Designing a nanobody against a bacterial Aha1-like protein

The target was a bacterial protein with a domain resembling the C-terminal domain of the activator of Hsp90 ATPase homologues 1 and 2 (Aha1-like). The site lay across helices, neighboring loops and a little of a strand, and the binder was a 120-residue nanobody.

Target sequence: MIKKEYHIFAPQTKVWDTLTNPKTIEAWGAVPAKMTDKKDFKFSLWGGSIHGTNLEVIPEKKLVREWYSDDDPETATKVTFTLTHKEGCTTLKLTHSGASSRNFDSIDKGWDDYYLGEIKKLLEKSN

Starting nanobody: QWQLVESGGGLVQAGGSLRLSCTASGFTSIIKEMAWYRQTAGNEREWVAFIKDKRFLVYAKSVKGRFTISRDNAKNTVYLQMNSLKPEDTAVYYCATRLDDDDGDYEYHWGQGTPVTVSS

Co-folded model of the target and the binder:
């Protein structure tokens, strides 16, 4: 299981927006994106190279997604984001379960290099 | 002043190959990311491929396995190698890029397009 914890100096609403609003998602780099904050929405990132379904949505607090990658298109995985906020800092936690051991290291590094790291950079740079 | 110039389009028979290039000029910064789009008459631009760096390449399903994107940082040039071309690949191909260090506007800058015709 992959686990990440990011501390982002931004409001919880802004961090939530980077996970759910396609314009903001494209701003940090997952272009082209189709996304909403609605349960059961079938999303795509990077033109469908990452895609899946919103399984659980608790606004600004929790987002659970079924998650597929083109590298392993028949293996359903699960990604969970949780947000908490204290004194100007939002803690974004990620868990990603079901990734194959073969792809574990590349997926683990990819969350930092192309996803969570880019989100943090966008939100702290635009302030 | 910067510009993006596509080249390499033309007429080719089905099953043939073409190599498109997009050269950035007049920039002082590194191209952070590049995308290829294509457009047929009366339709919206369709995404084809994306490259951020040599380890991050993504393709639309319709072209995966046939098209290869690459870049040459020394020349500020990105390429689209198009193999096993089909009549359905007929379109005007546009390169698009995002530049680093702008005021967070992250909108694409577009080239003028290069036409590709694949005859059956």
């Amino acid at each position: 299981m992959i686990k990440k914890e990011y501390h982002i100096f931004a409001p919880q609403t802004k961090v939530w927006d980077t996970l759910t609003n396609p314009k903001t998602i494209e701003a940090w780099g997952a272009v082209p994106a189709k996304m909403t904050d609605k349960k059961d929405f079938k999303f795509s990132l990077w033109g469908g190279s990452i895609h899946g379904t919103n399984l659980e949505v608790i606004p600004e607090k929790k987002l659970v997604r079924e998650w597929y990658s083109d590298d392993d298109p028949e293996t359903a995985t699960k990604v969970t984001f949780t947000l908490t906020h204290k004194e100007g800092c939002t803690t974004l936690k990620l868990t990603h379960s079901g990734a194959s051991s073969r792809n574990f290291d590349s997926i683990d590094k990819g969350w930092d290099d192309y996803y969570l790291g880019e989100i943090k950079k966008l939100l702290e740079k635009s302030n | 002043q910067w510009q993006l110039v596509e080249s390499g389009g033309g007429l080719v028979q089905a099953g043939g190959s073409l190599r498109l290039s997009c050269t950035a000029s007049g920039f002082t910064s590194i191209i952070k990311e590049m995308a290829w789009y294509r457009q047929t008459a009366g339709n919206e631009r369709e995404w084809v491929a994306f490259i951020k760096d040599k380890r991050f390449l993504v393709y639309a399903k319709s072209v995966k396995g046939r098209f290869t994107i690459s870049r040459d940082n020394a020349k500020n040039t990105v390429y689209l190698q198009m193999n096993s071309l089909k009549p359905e690949d007929t379109a005007v191909y546009y390169c698009a890029t995002r530049l680093d260090d702008d005021d967070g506007d992250y909108e694409y800058h577009w080239g003028q397009g290069t036409p590709v015709t694949v005859s059956s």

All structures and outcomes here were computed rather than measured, with the effect of each change inferred from a prediction of the complex. Residues are numbered sequentially along each chain, not by an antibody scheme. The starting nanobody, which the calculation could not place reliably on the target, served as the initial working design.

The first candidate carried Glu33Phe in the CDR1 loop and was favored by the calculation. The nanobody now took up a defined position, with Phe33 lying against target Gly29 and Val31. Glycine leaves the backbone exposed and valine is nonpolar, so this patch probably suited a flat ring better than a carboxylate. The change was kept.

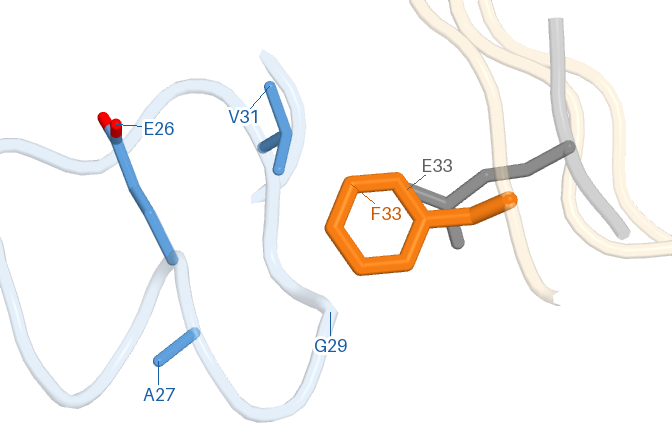
Glu33Phe beside target Glu26, Ala27, Gly29 and Val31, with the old side chain gray, the new one orange and target residues blue. The close-ups each come from a single predicted structure, whose polar contacts are dashed; the text counts only contacts that most of the models share.

Phe56Trp, in CDR2, was strongly disfavored. Phe56 had rested against target Trp46 and Tyr114, and with tryptophan there was no reliable model of the complex. The larger ring may not have fitted between those aromatic neighbors, so Phe56 stayed.

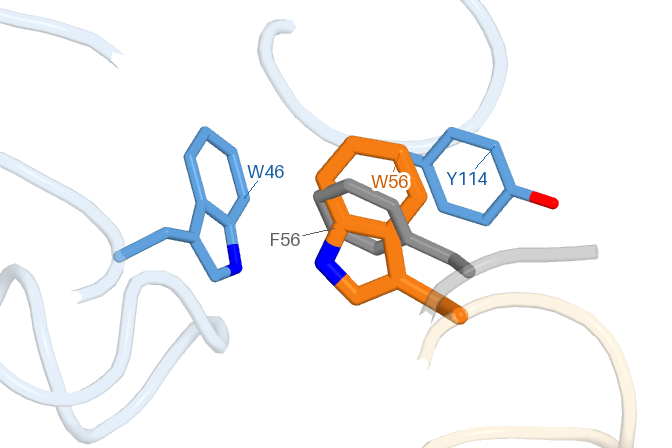
Phe56Trp with target Trp46 and Tyr114.

Next came Asp53Gly and Phe56Ser in CDR2 with Asp100Glu in CDR3, a set the calculation strongly disfavored. Asp53 had packed against and hydrogen-bonded to target Tyr114, while Asp100 only grazed target Lys125. The nanobody lost its defined position, plausibly because glycine and serine removed much of the contact around target Trp46 and Tyr114, though no single change could be blamed.

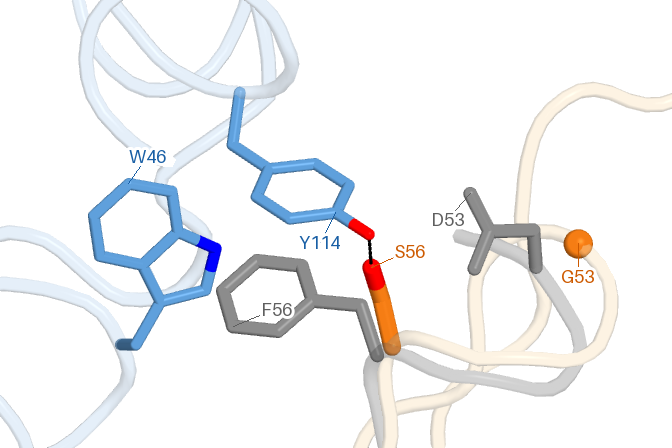
Phe56Ser and Asp53Gly with target Trp46 and Tyr114.

Phe50Arg, in CDR2, was disfavored by a wide margin. Phe50 had covered target Gly29, Val31 and Trp46, and the arginine variant could not be placed with confidence. Burying a charge against this largely nonpolar surface was probably costly.

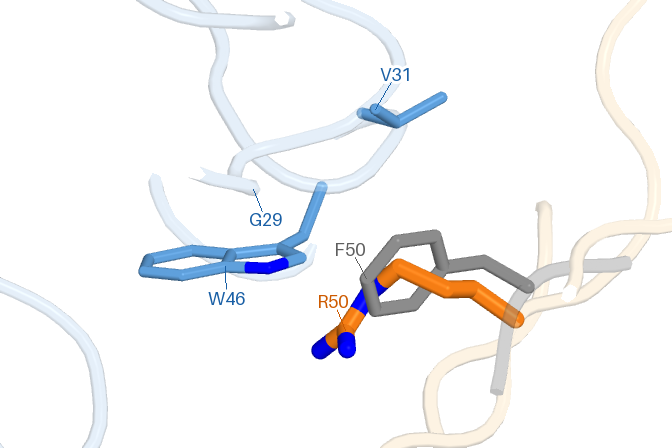
Phe50Arg with target Gly29, Val31 and Trp46.

A candidate combining Lys52Gly and Lys54Gly in CDR2 with Tyr108Leu in CDR3 was disfavored. Lys52 had lain along target Tyr114 and formed a salt bridge with target Glu118, Tyr108 had touched target Glu26, and Lys54 had no consistent partner. No dependable complex emerged. Losing the salt bridge or loosening the loop with glycines could each have contributed.

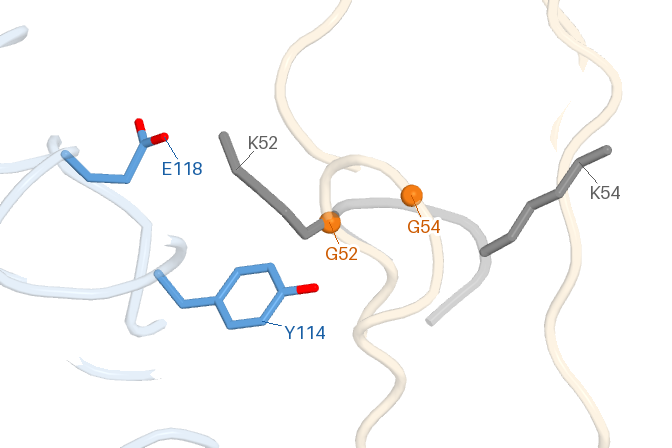
Lys52Gly and Lys54Gly with target Tyr114 and Glu118.

Lys52Phe, tried alone, was heavily disfavored and left the nanobody's placement uncertain. A phenyl ring could in principle pack against target Tyr114, but it offered nothing polar to target Glu118, which may explain the result.

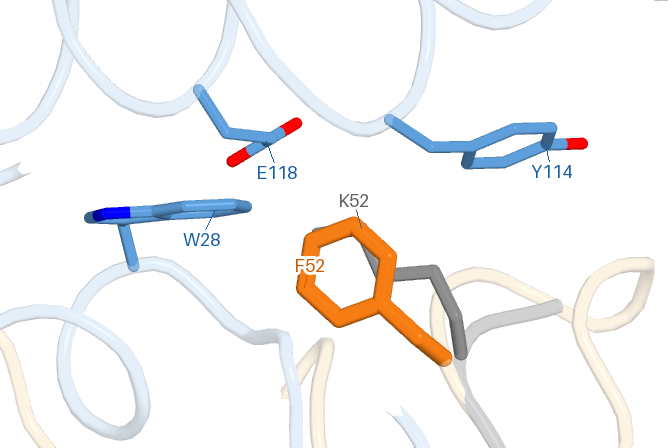
Lys52Phe laid onto the earlier design's pose, with target Trp28, Tyr114 and Glu118.

Leu57Ala in CDR2 and Tyr106Val in CDR3 came together, and the calculation favored them. Position 57 had no lasting target contact before or after, and Val106 gave up the tyrosine's packing against target Thr24, Ala27 and Leu122. Elsewhere, binder Asp100 gained a salt bridge to target Lys121, although it also came near the like-charged target Glu118. CDR3 may have settled differently, but the two changes were not separated. Both entered the working design.

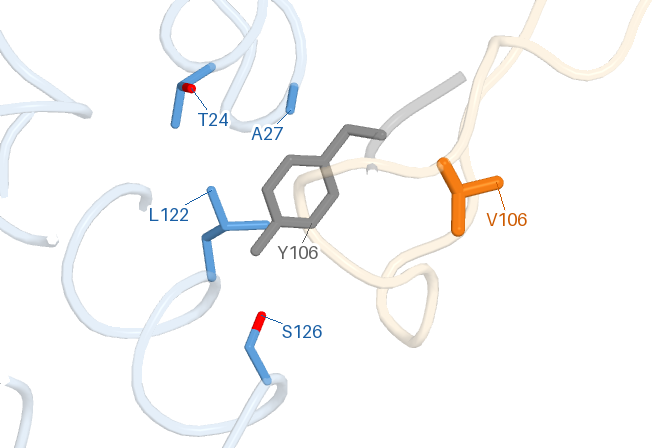
Tyr106Val with target Thr24, Ala27, Leu122 and Ser126.

Phe33Asp with Tyr108Trp was strongly disfavored. Asp33 only brushed target Gly29, while Trp108 traded the tyrosine's hydrogen bond to target Glu26 for contact with target Val31. Binder Phe50 and Arg98 lost their packing against target Gly29 and Ala27, respectively, as binder Val58 reached target Ser49 and binder Lys64 paired with target Asp70. This suggested a shifted interface and fitted a preference for a ring over an acid at position 33, though Trp108 may have shared responsibility.

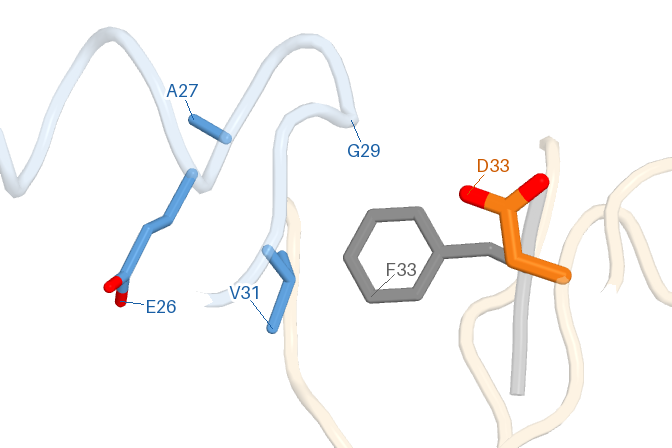
Phe33Asp with target Glu26, Ala27, Gly29 and Val31.

The single change Lys54Glu was sharply disfavored, and the complex was no longer predicted reliably. Lys54 had made no persistent contact, so the contacts did not explain this. Longer-range repulsion from acidic target residues such as Asp113 and Glu118 was one possibility.

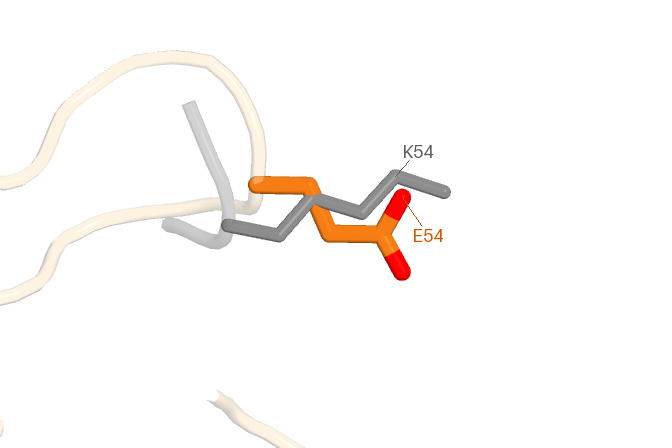
Lys54Glu, with no target residue close enough to be drawn.

Pairing Lys52Tyr with Gly104Tyr in CDR3 was neither favored nor disfavored. Tyr52 still met target Tyr114 and replaced the salt bridge to target Glu118 with packing and a hydrogen bond. Where Gly104 had skimmed target Ala27 and Leu122, Tyr104 lay against target Thr24 and Leu122. The working design stayed as it was.

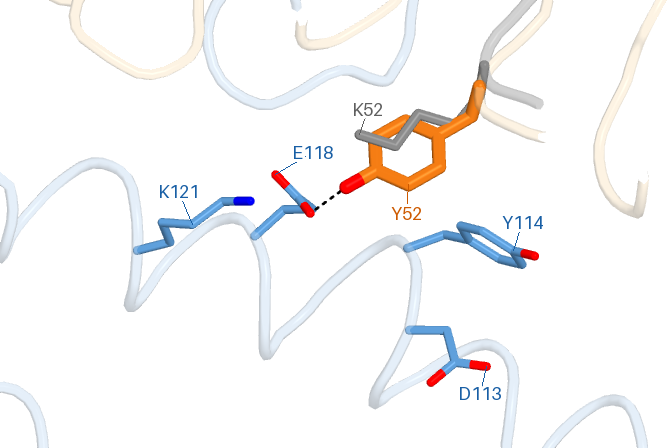
Lys52Tyr with target Asp113, Tyr114, Glu118 and Lys121.

When Lys52Tyr was tried by itself, the calculation strongly disfavored it and found no convincing placement. Tyr104 had therefore apparently compensated in the previous candidate. Without that support, a neutral ring seemed a poor substitute for the lysine's charge beside target Glu118.

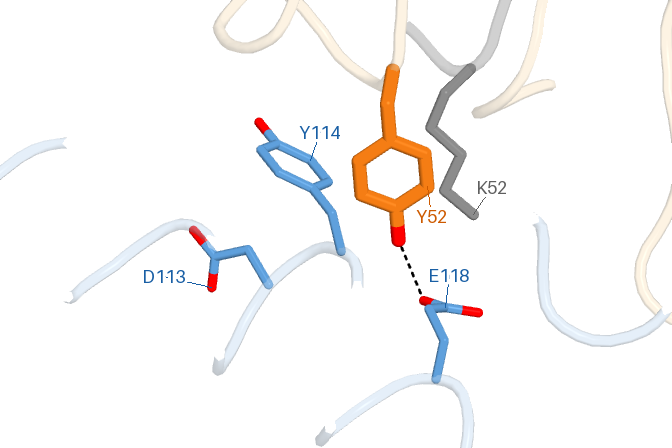
Lys52Tyr with target Asp113, Tyr114 and Glu118.

Gly104Asp was favored by the calculation. The aspartate packed against target Leu122, which glycine had scarcely reached, but also sat near the like-charged target Asp17. The added packing may have outweighed that repulsion, and Asp104 was carried forward.

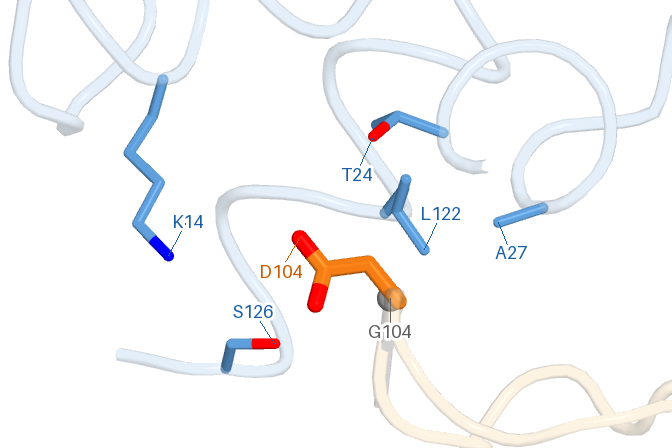
Gly104Asp with target Lys14, Thr24, Ala27, Leu122 and Ser126.

Together, Lys52Tyr, Lys54Glu and Tyr108Leu were strongly disfavored. Tyr52 again exchanged the salt bridge to target Glu118 for a hydrogen bond, and Leu108 lost the hydrogen bond to target Glu26. Binder Asp102 also lost a backbone hydrogen bond with target Lys125, while binder Val58 gained contact with target Ser49. Each lysine change had been damaging alone, making them the likelier causes.

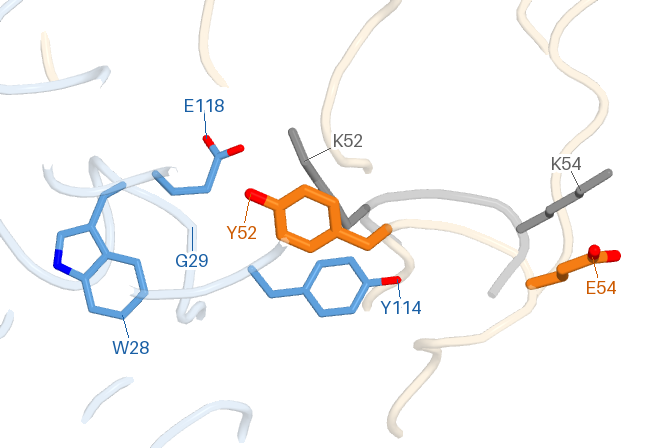
Lys52Tyr and Lys54Glu with target Trp28, Gly29, Tyr114 and Glu118.

Thr28Gly, in CDR1, left the calculation essentially indifferent. Neither residue engaged the target consistently, although binder Tyr108 picked up contact with target Val31. The working design was unchanged.

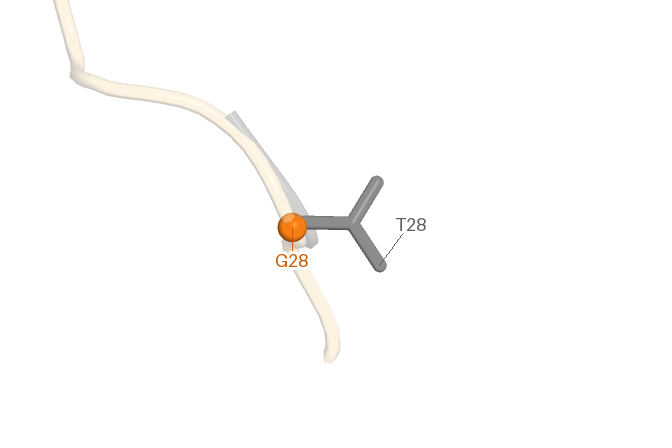
Thr28Gly, with no target residue near enough to be drawn.

Thr28Gly combined with Met34Ala, also in CDR1, and Tyr108Leu was favored. Positions 28 and 34 had no regular target contact before or after, and Leu108 only grazed target Glu26 where tyrosine had hydrogen-bonded. Meanwhile, binder Phe33 extended its packing to target Ala27, and binder Asp100 no longer sat close to target Glu118. The benefit may thus have come indirectly, through loop adjustment, and could not be assigned to one change. All three were kept.

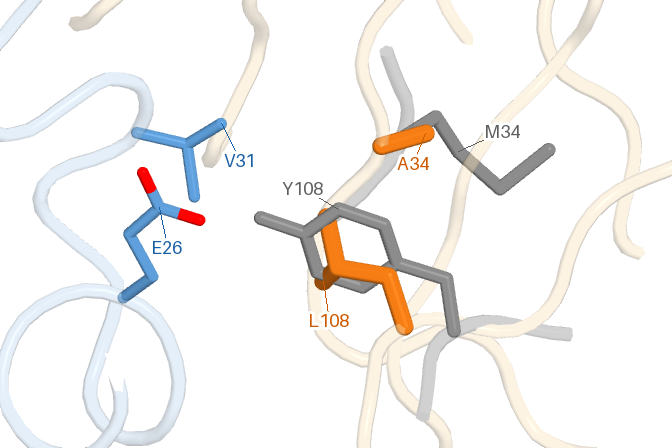
Tyr108Leu and Met34Ala with target Glu26 and Val31.

That candidate was the best overall, strongly favored over the start and with a confidently predicted interface. It carried Thr28Gly, Glu33Phe, Met34Ala, Leu57Ala, Gly104Asp, Tyr106Val and Tyr108Leu.

Final nanobody: QWQLVESGGGLVQAGGSLRLSCTASGFGSIIKFAAWYRQTAGNEREWVAFIKDKRFAVYAKSVKGRFTISRDNAKNTVYLQMNSLKPEDTAVYYCATRLDDDDDDVELHWGQGTPVTVSS

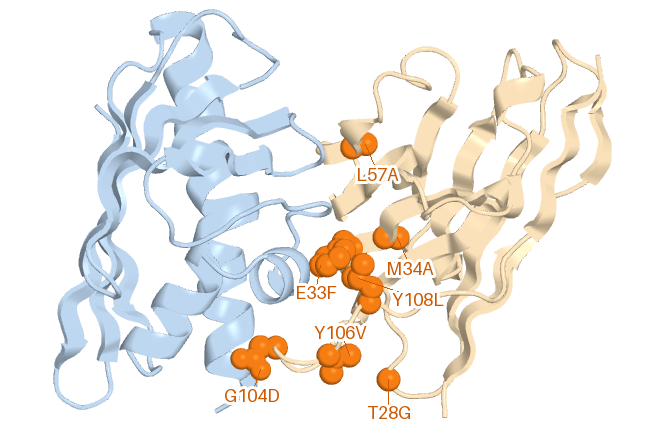
The whole final complex, with the target pale blue, the binder pale orange and side chains that differ from the start as orange spheres.

Against this target, the predictions favored an aromatic core. Binder Phe33 and Phe50 covered target Gly29 and Val31, binder Phe50, Phe56 and Val58 gathered around target Trp46, and the binder's framework Trp47 met target Pro32 and Gly47. Target Tyr114 was held by packing from binder Lys52, Asp53 and Phe56, with hydrogen bonds from binder Asp53 and Arg55.

Around that core, the favored design had complementary charges: binder Lys32 and Lys52 paired with target Glu118, and binder Asp104 paired with target Lys14 while resting on target Leu122. Hydrogen bonds involving backbone tied binder Arg98 to target Ala27, and binder Asp100 and Asp102 to target Lys125. Several of these positions were never varied, so their roles rested on the modelled contacts alone.

The predictions argued against an acid at binder position 33, arginine at 50, tryptophan at 56, glutamate at 54, or replacing Lys52 without compensation elsewhere. They favored keeping phenylalanine at 33, 50 and 56 and lysine at 52 and 54, while accepting smaller side chains at 28, 34, 57, 106 and 108 in the combinations tried.